# Strand and helix against signal peptidase I: reading a designed interface

## The problem this site poses

We began with a mixed surface. The target was signal peptidase I from Paenibacillus, a member of the enzyme family that cuts signal peptides from exported proteins. The site offered greasy side chains, among them the target's L7, M11, L14, I21 and L65, but set among them were the charged K17, R26 and R109 and the polar Q18 and Y20. A binder had to bury the first group without leaving the second poorly matched.

Target: MQADAALVQAMQQLIVKQGYIDIPSRGVSMLPFIRTGNICRFEPIEPLRLRKGDVVLFVSGSGTLVGHRYFGQTFIGSERMFLCKGDSNVYPDDPVPADRIIGRMVWIRKPIGQYRASDPRLKLWAWLVTRVSFVSLTIHTYVKLIRKLRGMKNRLWAS

The starting binder was a 64-residue miniprotein. Its third strand ran alongside target strands, forming backbone hydrogen bonds, and its first helix lay against target helices.

Starting binder: QEDVYLKVEAEKLDDGTYRLTITFEVDGDIKFAIILDFKPDDDTDKDIKELLEILSEIVKKKQQ

Folding the sequences together gives this model.
Amino acid sequence: MQADAALVQAMQQLIVKQGYIDIPSRGVSMLPFIRTGNICRFEPIEPLRLRKGDVVLFVSGSGTLVGHRYFGQTFIGSERMFLCKGDSNVYPDDPVPADRIIGRMVWIRKPIGQYRASDPRLKLWAWLVTRVSFVSLTIHTYVKLIRKLRGMKNRLWAS
Amino acid sequence: QEDVYLKVEAEKLDDGTYRLTITFEVDGDIKFAIILDFKPDDDTDKDIKELLEILSEIVKKKQQ
């Protein structure tokens, strides 16, 4: 609880002081475009300047550092909350308050090169995944199948 | 009965920059990982030190 708040403040101070922070991607929630081993660069962002399709870095309620796709705002009572979802996830994350937002992705480094978030191909993907709901469901189903096959232990699969 | 690990790895790059990789795991699950590049003469070490102190406190609480 209090340790989580101190962590968020430290991360916010660090990203402002450094101008950026780099996060190695892990897991499958942002497949297919952001993969394990990619390095995502985030820069400070005023939450009200977020645009649909941005990849946002925030600290979840469980204290996990999460980089997911922003797709809108909602209100819980009078409090403005930010809606995020992993590209391969069926359901959104819990609504994120402004004070848990750390930054917005500006670059992604892959083994073969570095790509800006403004790249037209990344923008097209962001548009598809935030506006066409079956895209995320398809990705989720595929990722779920791959994990099940890896659990059966007869093959190595990339996450 | 949680296995909590805080990993701090440092690598010196060819240009004299240090790359610090900080990974926090609980029961084999990575809760977060960050990469920080800094040069020894910069004043960024204060913010990094503060972050590491916060993470160390979290580790101590979870191991109790």

Both the structures and the binding outcomes described here came from computation, not from experiment.

## The middle of the binder's strand

The first candidate carried the substitution I34F. It ranked about level with the starting design, which therefore remained the best design so far. I34, on the binder's third strand, had packed against the target's M11, I21 and I23. The model gave no reliable placement for the phenylalanine version, so its new contacts could not be read. Both side chains are hydrophobic, which may be why the ranking held.

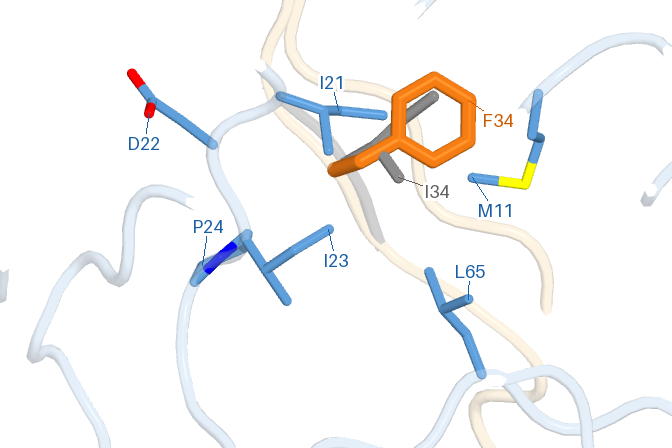
Close-up of I34F, with the old side chain gray, the new one orange and the target's residues, including M11, I21 and I23, blue. Dashes in these pictures mark polar contacts in a single prediction; a bond that most other predictions lack is treated as absent in the text.

One position along, the substitution was I35V, and this candidate ranked worse, so it was set aside. I35 had shared backbone hydrogen bonds with the target's D22 while its side chain packed on D22, P24 and I39. Valine is also greasy but slightly smaller, so lost packing is a plausible cause. It is only an inference, because the predicted pose was again too uncertain to show what valine touched.

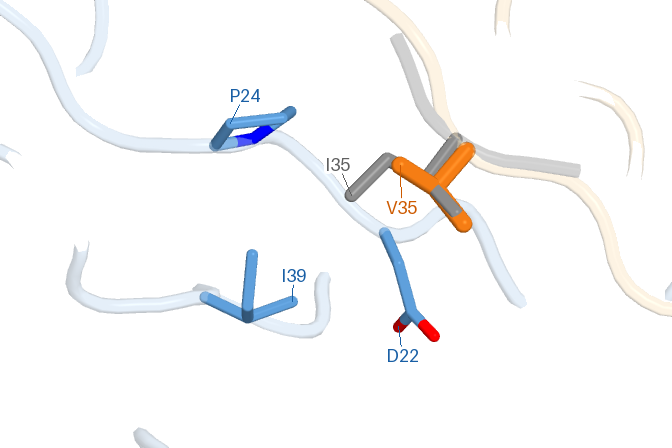
Close-up of I35V beside the target's D22, P24 and I39.

Next came F32E, still on the starting design. By the model it was less likely to bind, and it was not carried forward. F32 had rested on the target's L7 and L65, both hydrophobic. Glutamate would bring a negative charge to that greasy patch, a likely reason for the drop, though no dependable pose was available to confirm it.

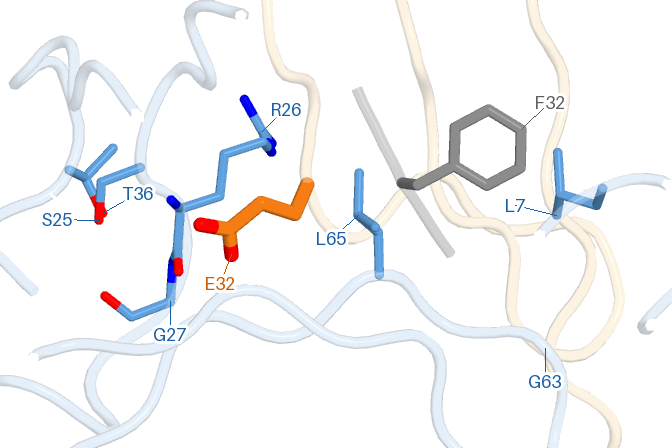
Close-up of F32E, laid onto the earlier design's pose, with the target's L7 and L65 among the residues drawn.

The substitution I30T, nearer the start of the same strand, left the ranking essentially unchanged, and the best design so far stayed as it was. I30 had packed on the target's R26, and T30 did the same. Threonine is smaller and more polar than isoleucine, but the contact with this arginine survived, which fits the flat result.

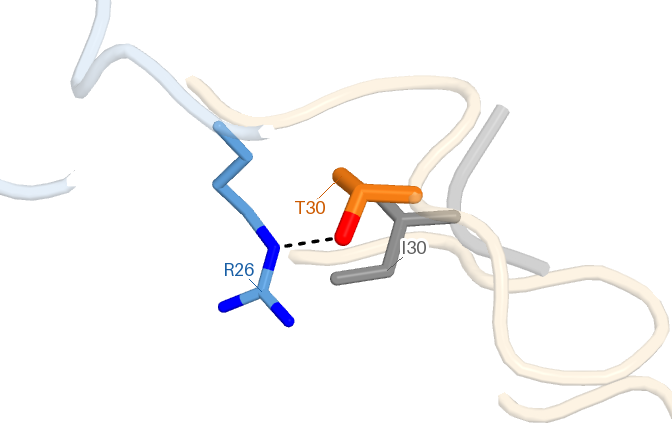
Close-up of I30T beside the target's R26.

## The helix face and the strand's edge

We then crossed to the binder's helix, where the substitution was I54V. This candidate was neither more nor less likely to bind, by the model, and the starting design was kept. I54 had packed against the target's A6 and L7, and V54 kept both contacts. In this pose, the slightly smaller hydrophobic side chain seemed to be enough.

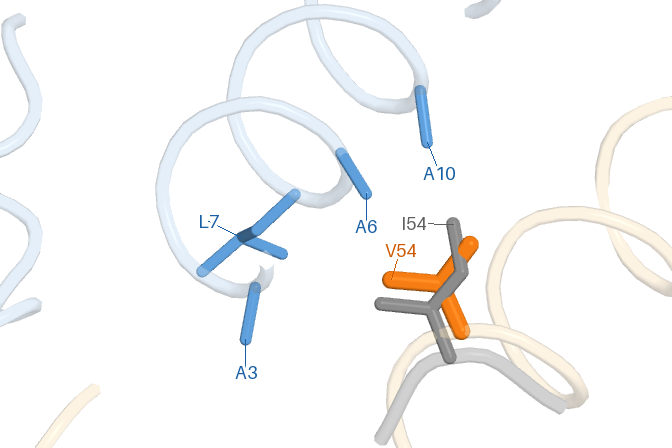
Close-up of I54V beside the target's A6 and L7, with A3 and A10 also drawn.

Back on the strand, K31R also ranked about the same and was not adopted. K31 had paired with the target's L65 through backbone hydrogen bonds, and R31 kept that pairing. Since the listed contact belonged to the backbone, and both side chains are positively charged, little change is unsurprising.

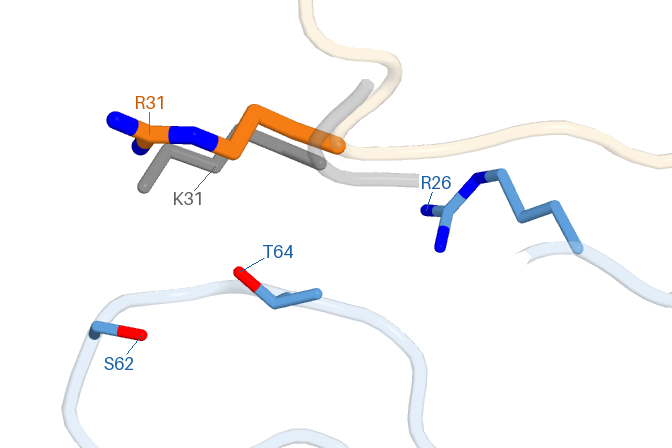
Close-up of K31R beside the target's R26, S62 and T64.

The strand's position 34 came up again, this time as I34R. The candidate ranked worse, and the best design so far was unchanged. The isoleucine had sat against the target's M11, I21 and I23. Arginine would place a positive charge in those hydrophobic surroundings, whereas phenylalanine at the same position had kept them greasy. That contrast is a reasonable explanation, but the arginine version had no trustworthy predicted pose.

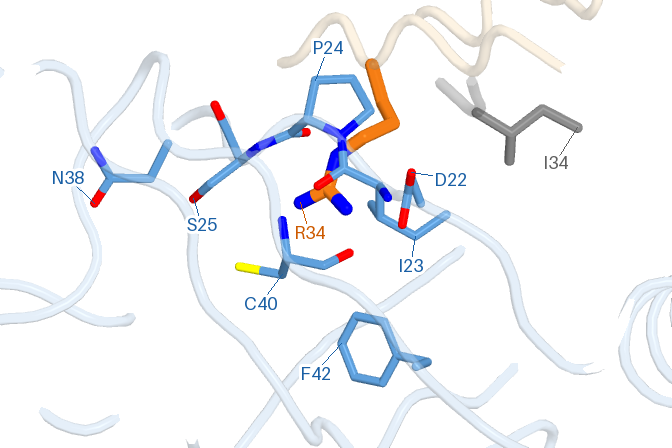
Close-up of I34R, laid onto the earlier design's pose, with the target's I23 and P24 among the residues drawn.

On the helix, D47A produced no real change in rank, and the starting design remained in place. D47 had formed a salt bridge with the target's K17. A47 gave that up and packed on L14 instead. A few contacts elsewhere also disappeared from the prediction, including I34 with I21 and I35 with I39. The new greasy contact may have made up for the lost charge pairing, but the contacts alone cannot settle it.

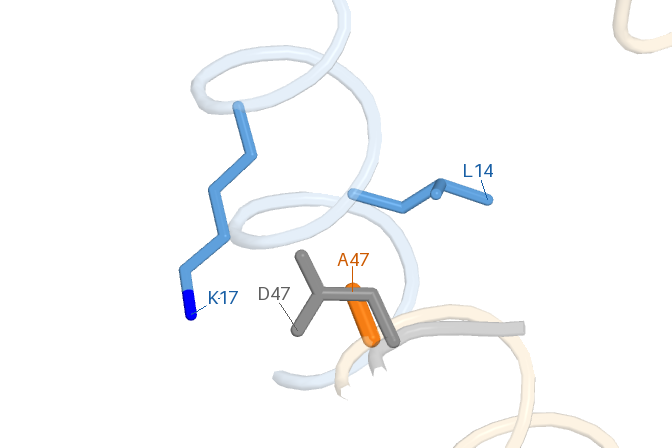
Close-up of D47A beside the target's L14 and K17.

## Where the strand meets Q18, Y20 and R26

The substitution L36K, on the binder's third strand, ranked far better than the starting design. It became the best design so far, and the candidates that followed were built on it. L36 had packed on the target's L14 and I21. K36 instead formed hydrogen bonds to Q18 and Y20, a sensible exchange because a polar, charged side chain can satisfy polar neighbors where leucine cannot.

The binder also shifted in its predicted pose. D37 gained a salt bridge with the target's R109, the backbone of D47 gained a hydrogen bond to Q18, and E50 came to pack on K17. Meanwhile I35 no longer packed on D22, L51 lost M11, and I54 lost A6. The improvement therefore belongs to the substitution and the shift together, and the contacts cannot divide the credit.

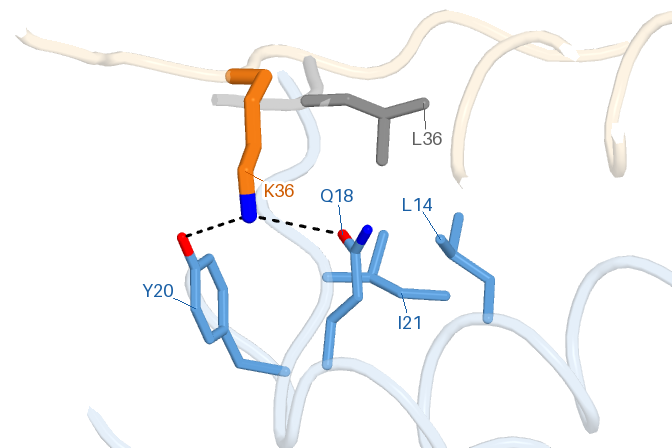
Close-up of L36K beside the target's L14, Q18, Y20 and I21.

With K36 in place, the next substitution was A33E. This candidate ranked better again and became the best design so far. A33, also on the third strand, had packed on the target's P24. E33 kept that contact and added a salt bridge with R26. The pairing of opposite charges is the likeliest reason for the gain.

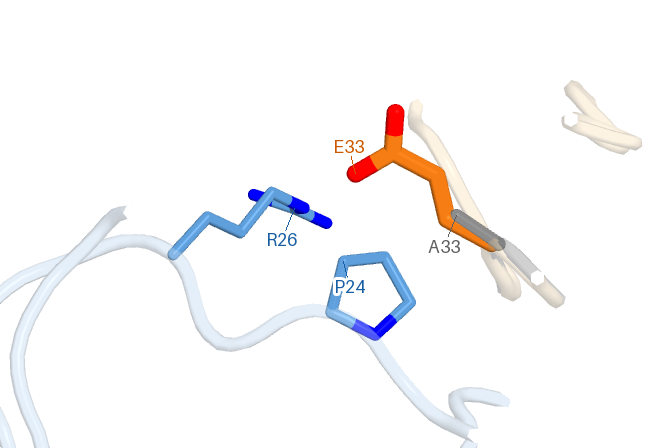
Close-up of A33E beside the target's P24 and R26.

On this doubly changed background, F32V ranked far worse and was dropped. F32 now packed on the target's L7, M11 and L65, and V32 was predicted to touch the same three residues. The list of contacts therefore does not explain so large a fall. Valine is much smaller and lacks the aromatic ring, so it may have filled the space less well, but that is an inference.

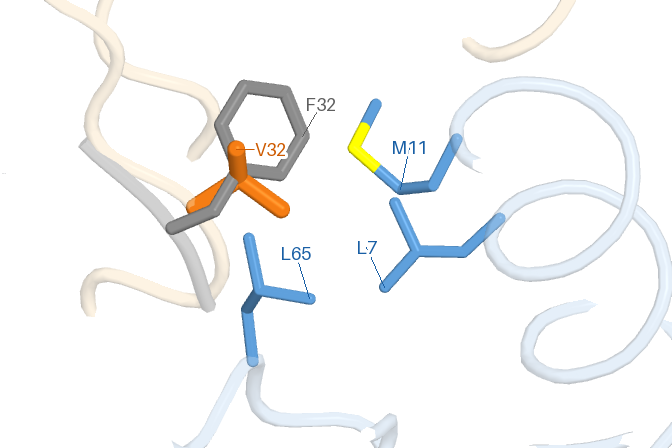
Close-up of F32V beside the target's L7, M11 and L65.

## The helix against L14 and Q18

The helix substitution I54V returned, now in the shifted pose, and this time it ranked worse. The design with K36 and E33 was kept. Here I54 had packed on the target's A10, Q13 and L14, while V54 kept only A10. The smaller side chain probably reached less of the surface. The same substitution had been neutral before the shift, when both versions made the same contacts.

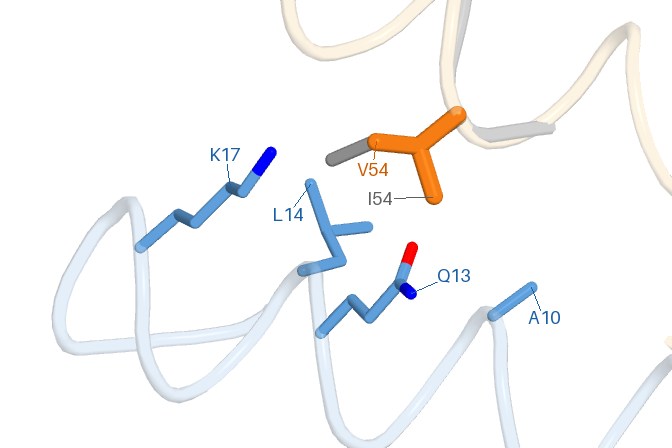
Close-up of I54V beside the target's A10, Q13 and L14, with K17 also drawn.

L51A, one turn earlier on the helix, was far less likely to bind, by the model, and was rejected. L51 had packed on the target's L14. A51 made only slight contact with L14 and Q18. Alanine is far smaller than leucine, so lost hydrophobic packing is the natural reading.

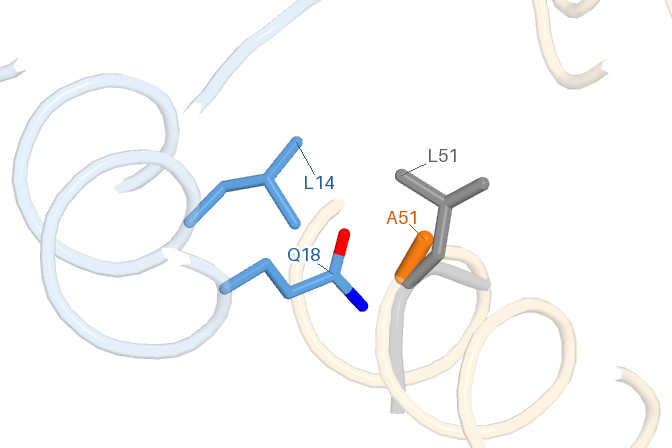
Close-up of L51A beside the target's L14 and Q18.

For D47E, the ranking was about even, and the best design so far did not change. In the shifted pose, D47 had met the target's Q18 through a hydrogen bond from its backbone, and E47 preserved it. Both side chains are acidic, and the recorded contact did not depend on either of them, so an even result makes sense.

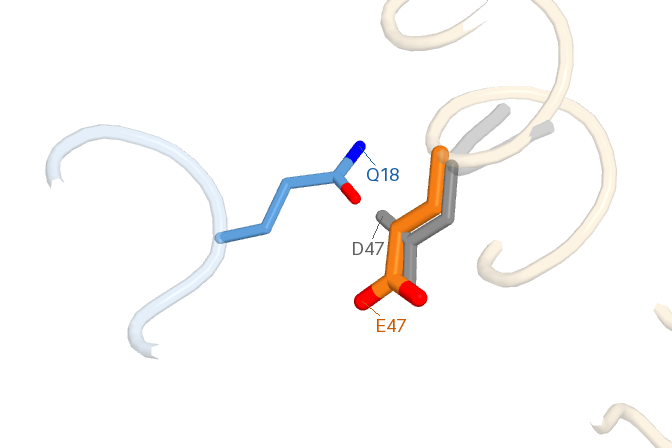
Close-up of D47E beside the target's Q18.

## Beside R26 and K17

On the strand, I30E ranked far worse and was not carried forward. In the current pose, I30 only grazed the target's R26 and T64. A glutamate near an arginine might look attractive on charge alone, yet the prediction went strongly the other way. There was no confident placement of E30, so the contacts leave this result unexplained.

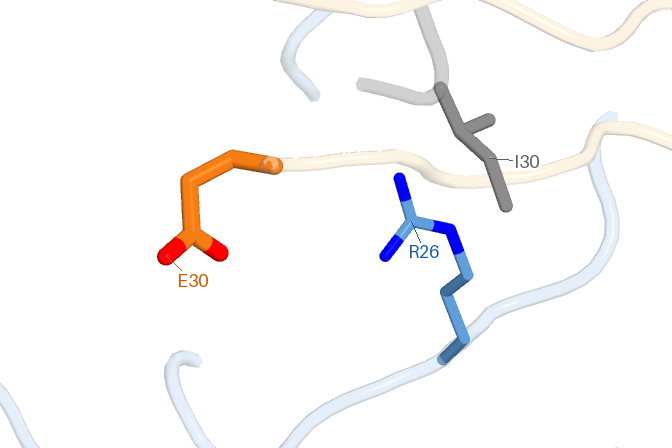
Close-up of I30E, laid onto the earlier design's pose, beside the target's R26.

The substitution D47L, on the helix, also ranked far worse, leaving the best design so far as it stood. D47 had used its backbone to bond with the target's Q18. No reliable pose showed whether L47 could do likewise. Leucine replaces an acid with a bulky greasy group close to the charged K17, which may have been a poor match, but the contacts do not prove it.

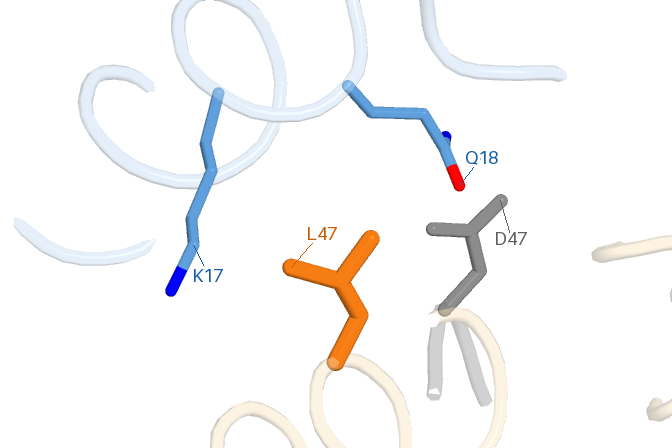
Close-up of D47L beside the target's K17 and Q18.

The overall best was thus the starting design with L36K + A33E. It ranked far better than the start, and its predicted interface was confident.

Final binder: QEDVYLKVEAEKLDDGTYRLTITFEVDGDIKFEIIKDFKPDDDTDKDIKELLEILSEIVKKKQQ

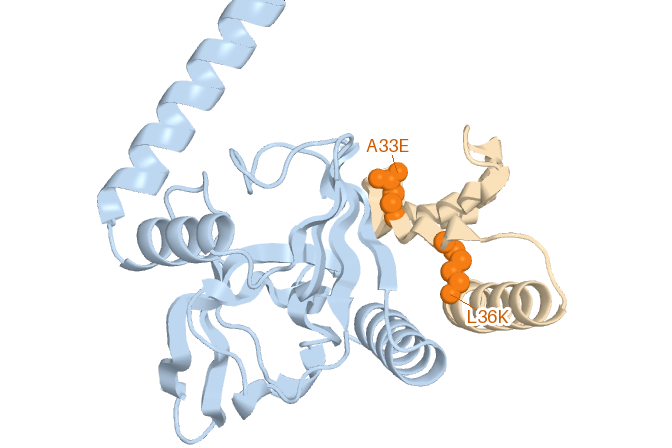
The whole final complex, with the target pale blue, the binder pale orange and the side chains that differ from the start shown as orange spheres.

## What this target wants from a binder

The predictions favor a strand that is greasy in some places and charged in others. Position 32 calls for a large aromatic side chain against the target's L7, M11 and L65, since both glutamate and valine ranked lower there. Position 34 should stay hydrophobic: phenylalanine was tolerated, arginine was not. Position 35 favors isoleucine over even the slightly smaller valine.

Polar chemistry belongs where the target can answer it. Lysine at 36 suits Q18 and Y20, although its benefit came along with a shift in pose. Glutamate at 33 suits R26. That lesson does not extend to position 30, where glutamate ranked far worse on the improved design, while threonine had been neutral on the original.

On the helix, the predictions favor leucine at 51 and isoleucine at 54 to cover L14 and its neighbors, with the need at 54 appearing only after the shift. Position 47 accepted aspartate or glutamate in the final pose, and alanine in the earlier one, but not leucine in the final pose. The things to avoid, then, are charge in the greasy center, shrinking the side chains that fill it, and a bulky greasy residue at 47.